Minibinder substitutions against a T5 Orf172 domain protein

The target is a bacteriophage T5 Orf172 DNA-binding domain-containing protein from Gammaproteobacteria.

Target sequence: MVNTAQPTSIADIAYGNVYVMTHSFFSDVIKIGCTPNDPIQHAMTLSANTIGDYTLVFSLQCKNPCNVKKQIRQYLHAKAYVNEFYQVPAEVAERLLKREALRIPMLIDV

Starting binder sequence: MDKEESIKKLFSILEKLKELVVKGEFNEDFDDDAKEFKELLKKFPEEPDEKDKKILIIIIVMYEKIMKAAKEQ

The predicted pose of the binder on its target:
Amino acid sequence: MVNTAQPTSIADIAYGNVYVMTHSFFSDVIKIGCTPNDPIQHAMTLSANTIGDYTLVFSLQCKNPCNVKKQIRQYLHAKAYVNEFYQVPAEVAERLLKREALRIPMLIDV
Amino acid sequence: MDKEESIKKLFSILEKLKELVVKGEFNEDFDDDAKEFKELLKKFPEEPDEKDKKILIIIIVMYEKIMKAAKEQ
Repeated sequence: MVNTAQPTSIADIAYGNVYVMTHSFFSDVIKIGCTPNDPIQHAMTLSANTIGDYTLVFSLQCKNPCNVKKQIRQYLHAKAYVNEFYQVPAEVAERLLKREALRIPMLIDV
Repeated sequence: MDKEESIKKLFSILEKLKELVVKGEFNEDFDDDAKEFKELLKKFPEEPDEKDKKILIIIIVMYEKIMKAAKEQ
């Protein structure tokens, strides 16, 4: 019986959060990630393991958050910097995450 | 110590920390190495150039993985 505790891997997250964070050492990049946990608590956990701090800028609770992260990563491939860091304004990342996570269709005008 | 040697030193410290985690040795040597890493990293400029920034992100991410592994033991 599976409870509400941690899944066995990030890819198994059926419901959770996709997020945007900044790292105090780098002013012009953002980190995009997914977690089954509260995103504020997740930022605190990540901060405890880094040099400097992570600050939560945006998060969205959604189904399959790591799939949402993967889709956005594919879209931002040319803007990928290193690992899960991107040279993209946080506002752009927020709009893309909302579109993908909420499945807002592109408006195709005539 | 110049920039290149500092980066090599940071990677050397990461290897020591990784070895201590693999051995399960969370002692004074682990704490000393982690402190040295932090102090050396703080000597870098606040706005490094793009190449150095990428290298520093890699180094910090490796540190984060080691520290997470250490806390999970």

All structures and binding effects here are computed, and none has been tested by experiment.

In round 1, introducing E47→A/I57→M/E64→S into the starting binder, the first incumbent, is predicted to impair binding. Loop residue E47 loses its hydrogen bond to target S27. In helix 3, M57 keeps the isoleucine's partners, while the short S64 bonds to target T50 and the N49 backbone but no longer reaches Y54. The lost polar contacts may account for the decline.

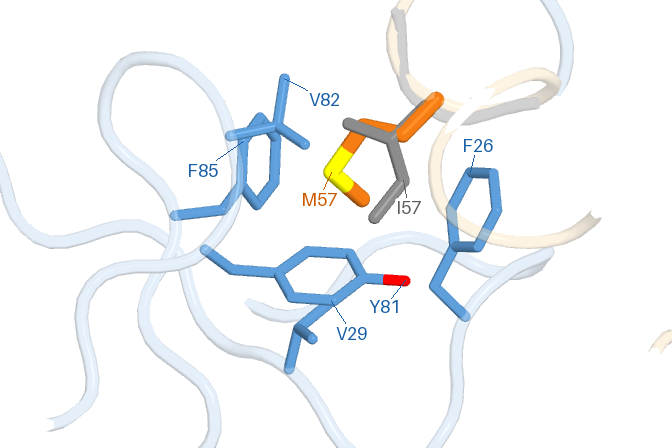
I57→M beside target F26, Y81, V82 and F85, with the old side chain gray, the new one orange and target residues blue. The close-ups each come from a single predicted structure, whose polar contacts are dashed; the discussion ignores those that don't recur across predictions.

Round 2 applies I57→V/I59→L/M67→Q, which leaves predicted affinity about unchanged, so the incumbent stays. V57 loses target V82 but still meets the rings of F26, Y81 and F85. Q67 rests against target N49 as methionine does, and position 59 has no lasting contact either way. A smaller nonpolar residue at 57 seems tolerable.

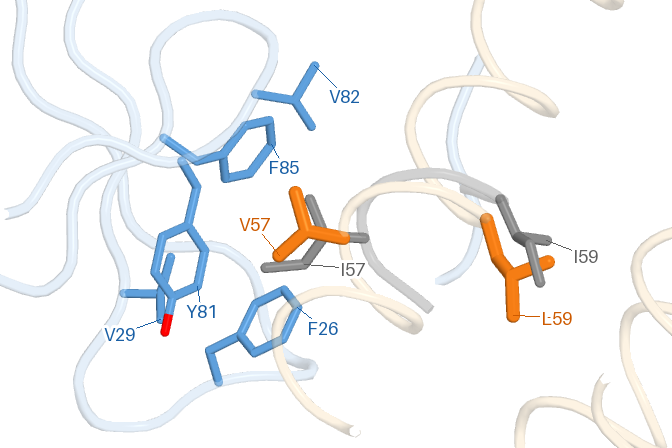
I57→V/I59→L with target F26, Y81, V82 and F85.

The round 3 binder carries E50→K/I58→F/K68→F and is expected to underperform the incumbent. In helix 3, E50 hydrogen-bonds to target Y81 and Q87, which K50 only grazes. F58 retains target V82, and F68 settles against target N49. The missing bonds may outweigh any relief from removing a negative charge near target D28.

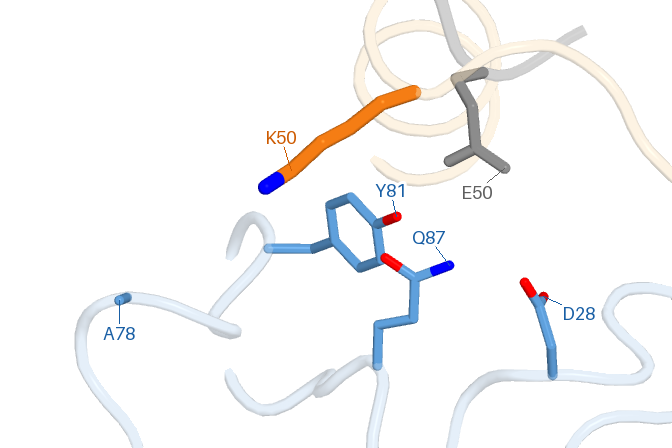
E50→K with target D28, Y81 and Q87.

When introduced in round 4, F37→M/E64→K severely impairs predicted binding. In the incumbent, F37 of helix 2 lies against target I51, and E64 hydrogen-bonds to target T50 and Y54. The variant cannot be placed reliably, so its contacts are unknown. One possible cause is that lysine cannot accept hydrogen bonds from those hydroxyl groups.

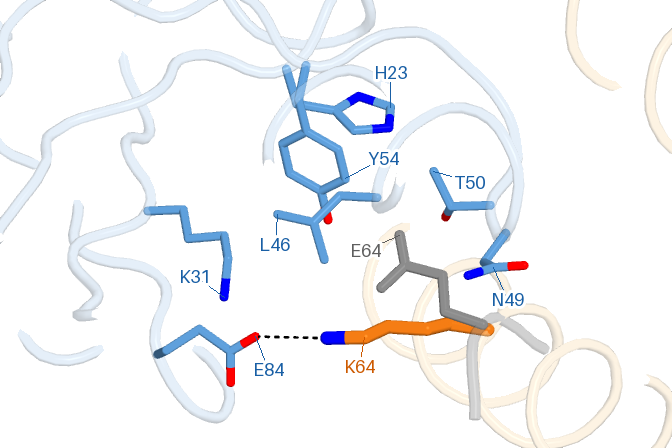
E64→K with target H23, N49, T50 and Y54.

Round 5 applies E50→L/I57→D/I60→H, which sharply lowers predicted affinity. No dependable binding arrangement emerges. The incumbent's I57 sits among target F26, Y81, V82 and F85, and its I60 covers target F25 and F26. Burying charged or polar groups there is probably costly, and leucine cannot make the side-chain bonds of E50.

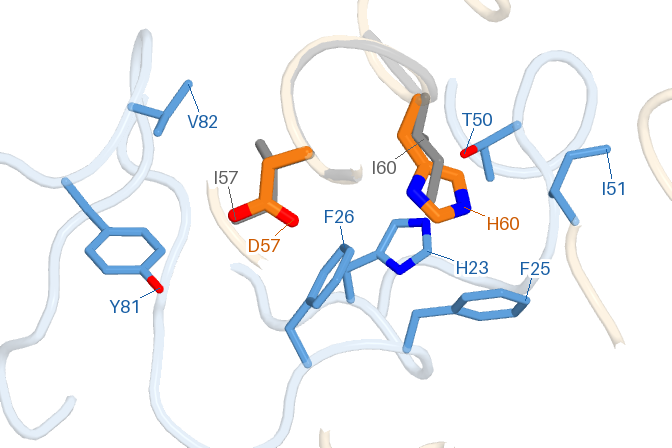
I57→D/I60→H laid onto the incumbent's pose, with target F25, F26, Y81 and V82.

Carrying I57→K/I60→T, the round 6 binder is predicted to fall far short of the incumbent. The same two isoleucines give way to a positive charge and a small polar group, and the binder's position becomes uncertain. Together with round 5, this suggests that the target's aromatic patch needs nonpolar partners, though neither round separates the two positions.

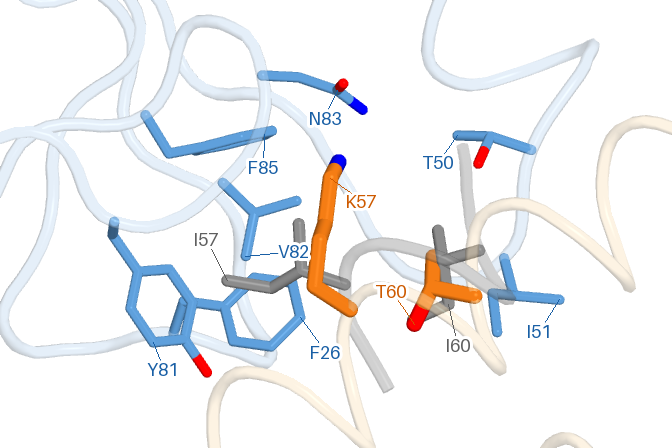
I57→K/I60→T with target F26, Y81, V82 and F85.

In round 7, introducing E46→Y/K53→S/K54→W weakens modeled binding. Loop residue Y46 gains contact with target F26 and a hydrogen bond to D28. In helix 3, however, S53 gives up the salt bridge to target D28, W54 loses target V82, and E50 stops bonding to target Y81. The gains apparently do not cover these losses.

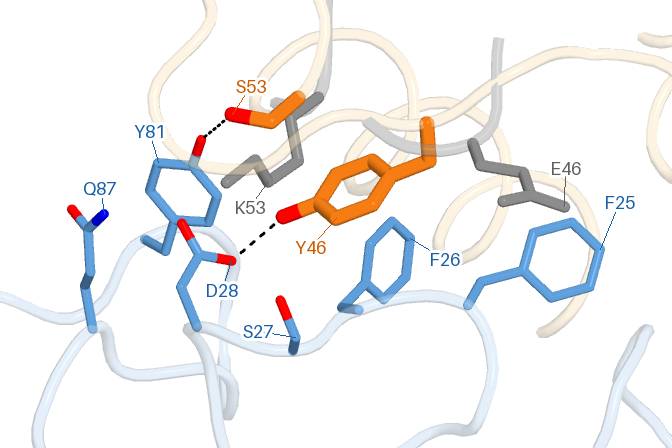
E46→Y/K53→S with target F26, D28 and Y81.

Round 8 applies E50→K/L56→Y/E64→L, which greatly reduces computed affinity. The substitutions remove both glutamates that hydrogen-bond to target tyrosines, Y81 and Y54, and enlarge a leucine that touches target F26. Lost bonds and crowding are both plausible, but there is no trustworthy structure to check them against.

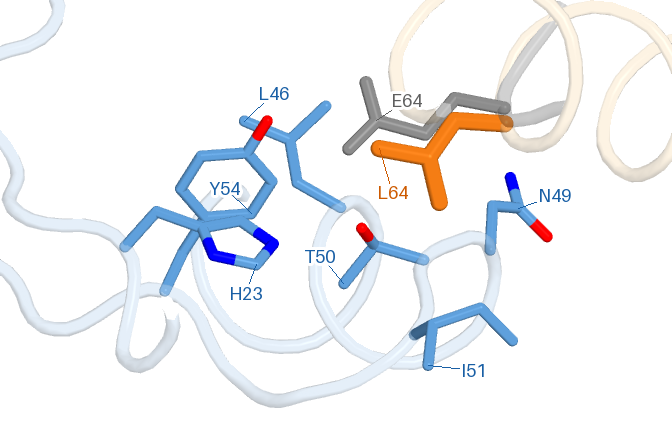
E64→L laid onto the incumbent's pose, with target T50 and Y54.

The round 9 binder, with F37→Y/E46→Y/K53→L, is predicted to bind less well than the incumbent. Y37 loses the phenylalanine's hold on target I51, and this time Y46 finds no stable partner. L53 touches target F26 and V29 but loses Y81 and the salt bridge to D28, for which nonpolar contact may be a poor exchange.

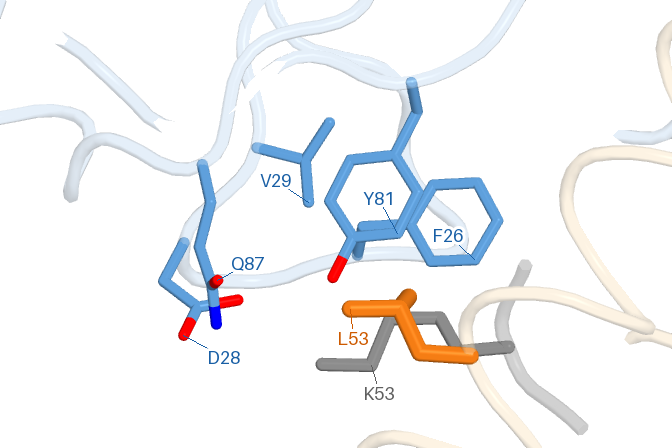
K53→L with target F26, D28, V29 and Y81.

When introduced in round 10, K53→L/I57→V/K71→N is expected to impair binding. L53 again gains target V29 and forfeits the D28 salt bridge. Near the end of helix 3, N71 still bonds to target N49 but loses the A48 backbone. Because V57 keeps its partners here and is tolerated in round 2, the lysine replacements are the likelier causes.

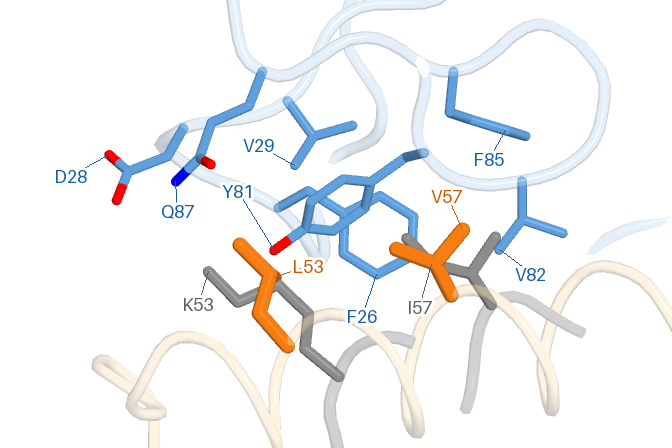
K53→L/I57→V with target F26, D28, V29, Y81 and F85.

Round 11 applies I57→M/E64→I/K71→R, which lowers predicted affinity steeply. The model finds no convincing placement. Isoleucine cannot reproduce the hydrogen bonds from E64 to target T50 and Y54. M57 also appears in the milder decline of round 1, so it is unlikely to explain this one alone.

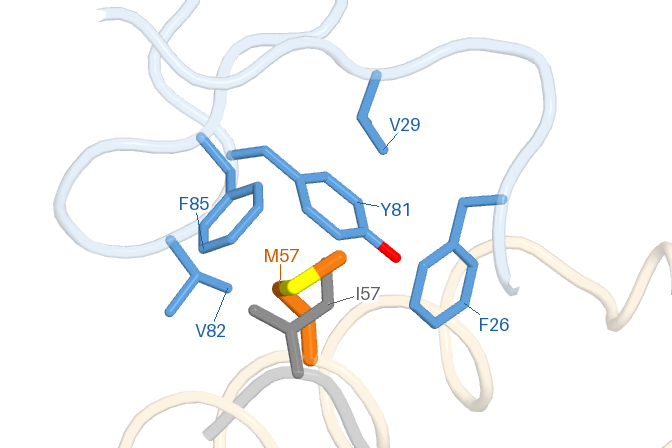
I57→M with target F26, Y81, V82 and F85.

With E50→R/E64→S/K71→A, the round 12 binder trails the incumbent by a wide margin in predicted binding. Its contacts cannot be assigned. The replaced residues bond to target Y81 and Q87, T50 and Y54, and A48 and N49, respectively, so helix 3 probably loses polar anchors along its whole length.

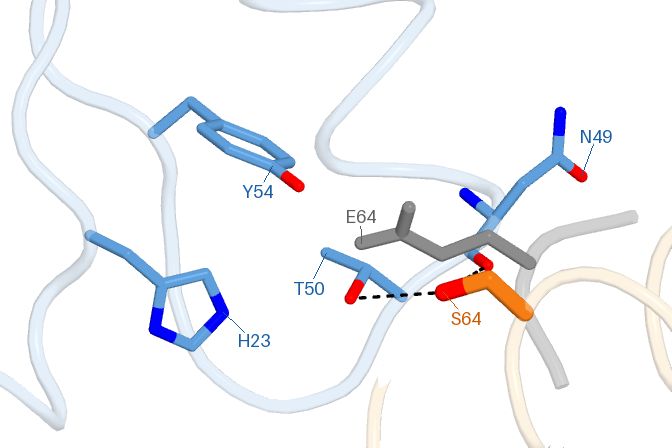
E64→S with target N49, T50 and Y54.

In round 13, introducing I57→L/V61→L is predicted to improve binding. L57 keeps target F26, Y81, V82 and F85. One helical turn along, L61 sits firmly against target N83 and F85, which valine only brushes. The longer side chain plausibly fills spare room at the edge of the nonpolar patch, although neither substitution is tested alone. Both carry forward in the new incumbent.

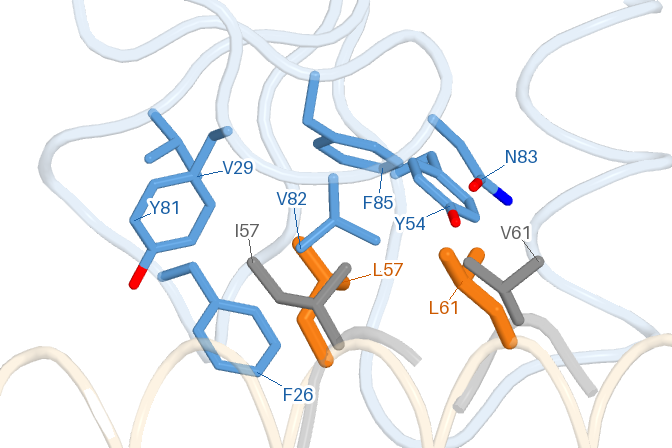
I57→L/V61→L with target F26, Y81, V82, N83 and F85.

Round 14 applies E50→N/L56→V/L57→D, which cuts computed affinity drastically. As in round 5, a variant with D57 has no reliable pose, perhaps because the carboxylate would have to shed water to enter the target's aromatic patch. Shortening L56 beside target F26 and altering E50 beside target Y81 may add to the cost.

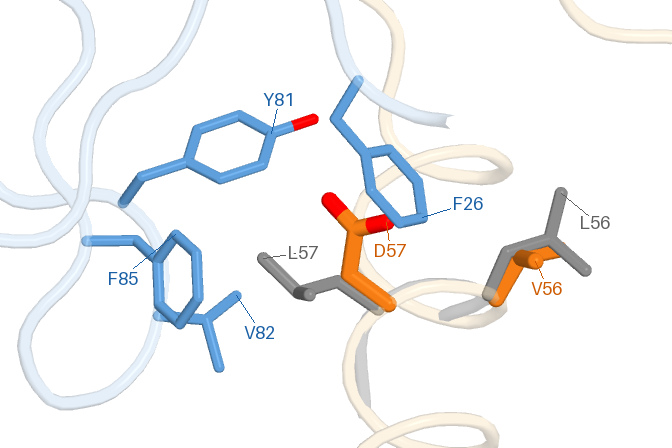
L56→V/L57→D laid onto the incumbent's pose, with target F26, Y81, V82 and F85.

The round 15 binder carries F26→L/K38→S/D52→V and is predicted to outperform the incumbent. This F26 is the binder's own loop residue, and neither it nor position 52 holds a steady target contact before or after. In helix 2, S38 touches target I51 as lysine does. Elsewhere, binder K42, K53 and L61 pick up target F25, F26 and V82, respectively. The helices may seat more closely, but contacts at the substituted sites do not explain the gain. All three substitutions carry forward.

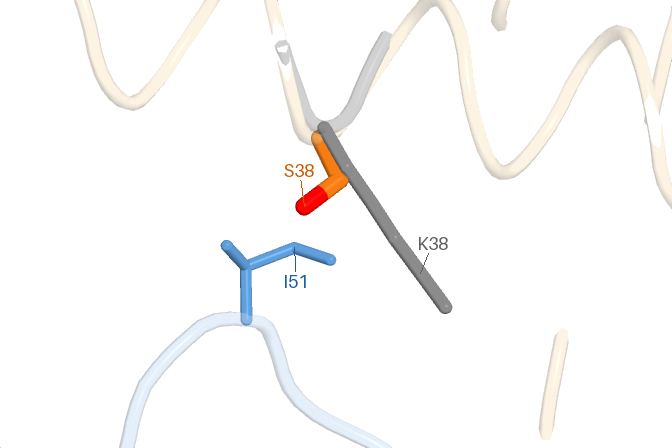
K38→S with target I51.

When introduced in round 16, V22→E/L41→Q/L56→Q greatly weakens modeled binding. Q41 in helix 2 keeps target F25 but loses I51, and binder K42 slips off F25. Q56 still meets target F26, now with a polar amide, while position 22 in helix 1 stays out of contact. Poorer nonpolar cover of the target is a likely cause.

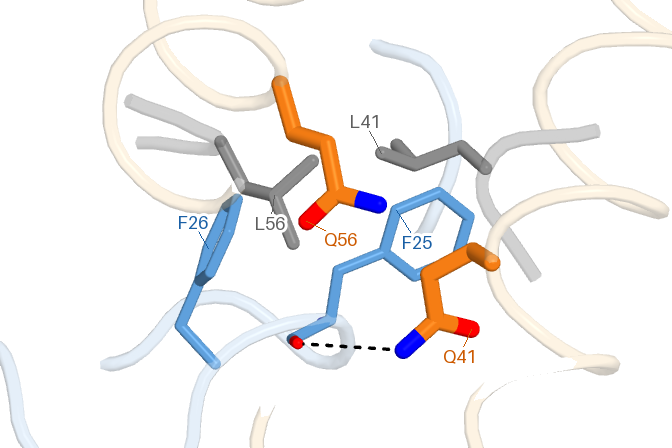
L41→Q/L56→Q with target F25 and F26, the incumbent laid onto the new pose.

Round 17 applies E50→N/L57→Y/K71→R, which strongly lowers expected affinity. Y57 loses target F85, and neighboring L56 loses target F26, suggesting that the ring fits poorly. N50 and R71 merely skim target Y81 and N49, without their predecessors' hydrogen bonds, so any of the substitutions could contribute.

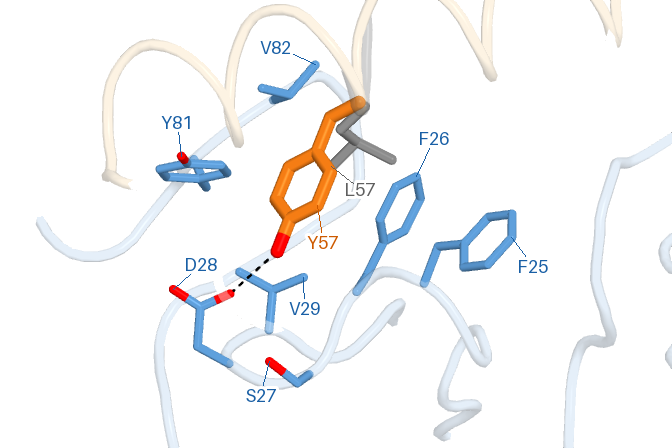
L57→Y with target F26, Y81 and V82.

Carrying L41→Q/K42→Y, the round 18 binder is predicted to bind far less well than the incumbent. Q41 again loses target I51, Y42 fails to hold target F25, and binder L61 parts from target V82. The resemblance to round 16 points to a need for leucine's nonpolar surface at 41, though Q41 is not isolated in either round.

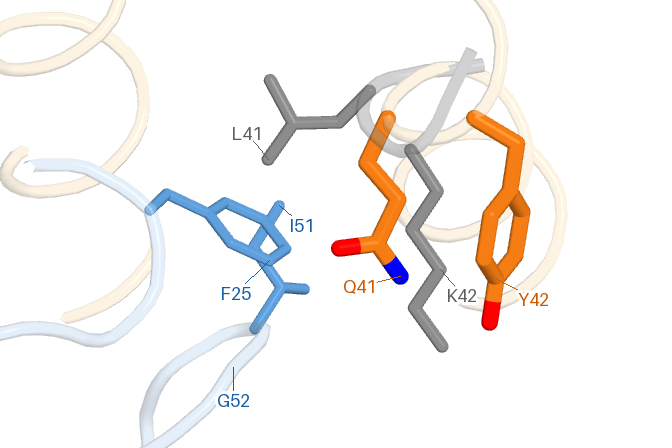
L41→Q/K42→Y with target F25, I51 and G52.

In round 19, introducing K54→R/I60→F/L61→M is predicted to impair binding severely. The incumbent's I60 touches target F26, whereas F60 also reaches H23, F25 and I51. M61 keeps the leucine's partners, and R54 loses target V82. The contacts do not explain so large a drop, although the bulky ring could strain the fit.

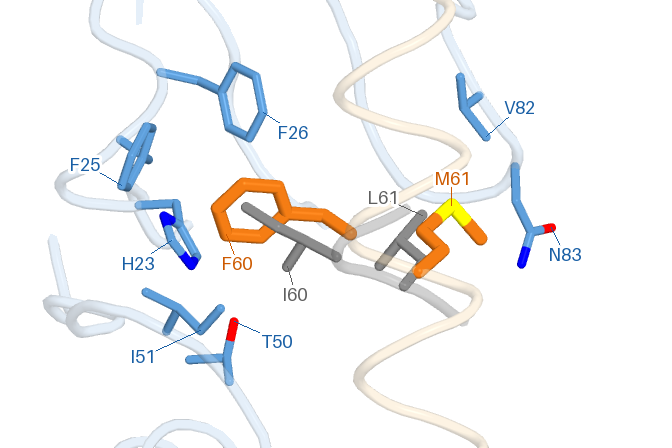
I60→F/L61→M with target H23, F25, F26, I51, V82 and N83.

The best design overall is the round 15 binder, which carries F26→L/K38→S/D52→V/I57→L/V61→L. It is predicted to bind far better than the starting binder, and its interface is modeled with confidence.

Final binder sequence: MDKEESIKKLFSILEKLKELVVKGELNEDFDDDAKEFSELLKKFPEEPDEKVKKILLIIILMYEKIMKAAKEQ

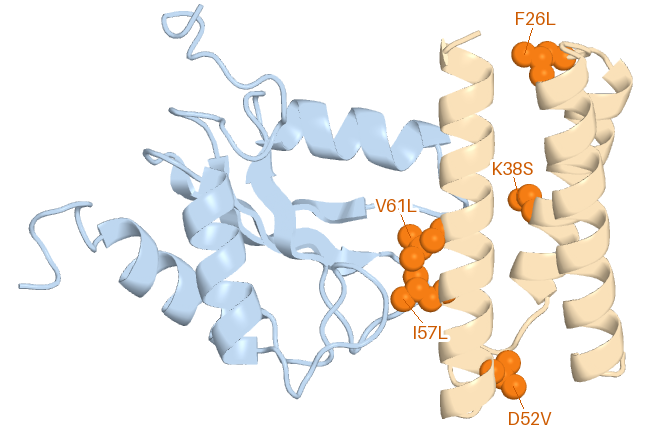
The whole final complex, with the target pale blue, the binder pale orange and side chains that differ from the start as orange spheres.

The predictions favor a binder whose helix 3 presents medium-sized aliphatic side chains to the target's aromatic loops. Binder L56 and I60 cover target F26, L57 sits among target F26, Y81, V82 and F85, I58 meets target V82, and L61 extends to target N83 and F85. From helix 2, F37 and L41 cover target I51, and L41 and K42 meet target F25, while a small serine suffices at 38.

Around this core they favor keeping the polar anchors: E50 for target Y81 and Q87, K53 for target D28, E64 for target T50 and Y54, and K71 for target A48 and N49. They disfavor designs that replace these anchors, put a charge or tyrosine at 57, place polar residues at 41, 56 or 60, or enlarge 60 to phenylalanine. Because every round combines substitutions, each preference at a single position remains an inference.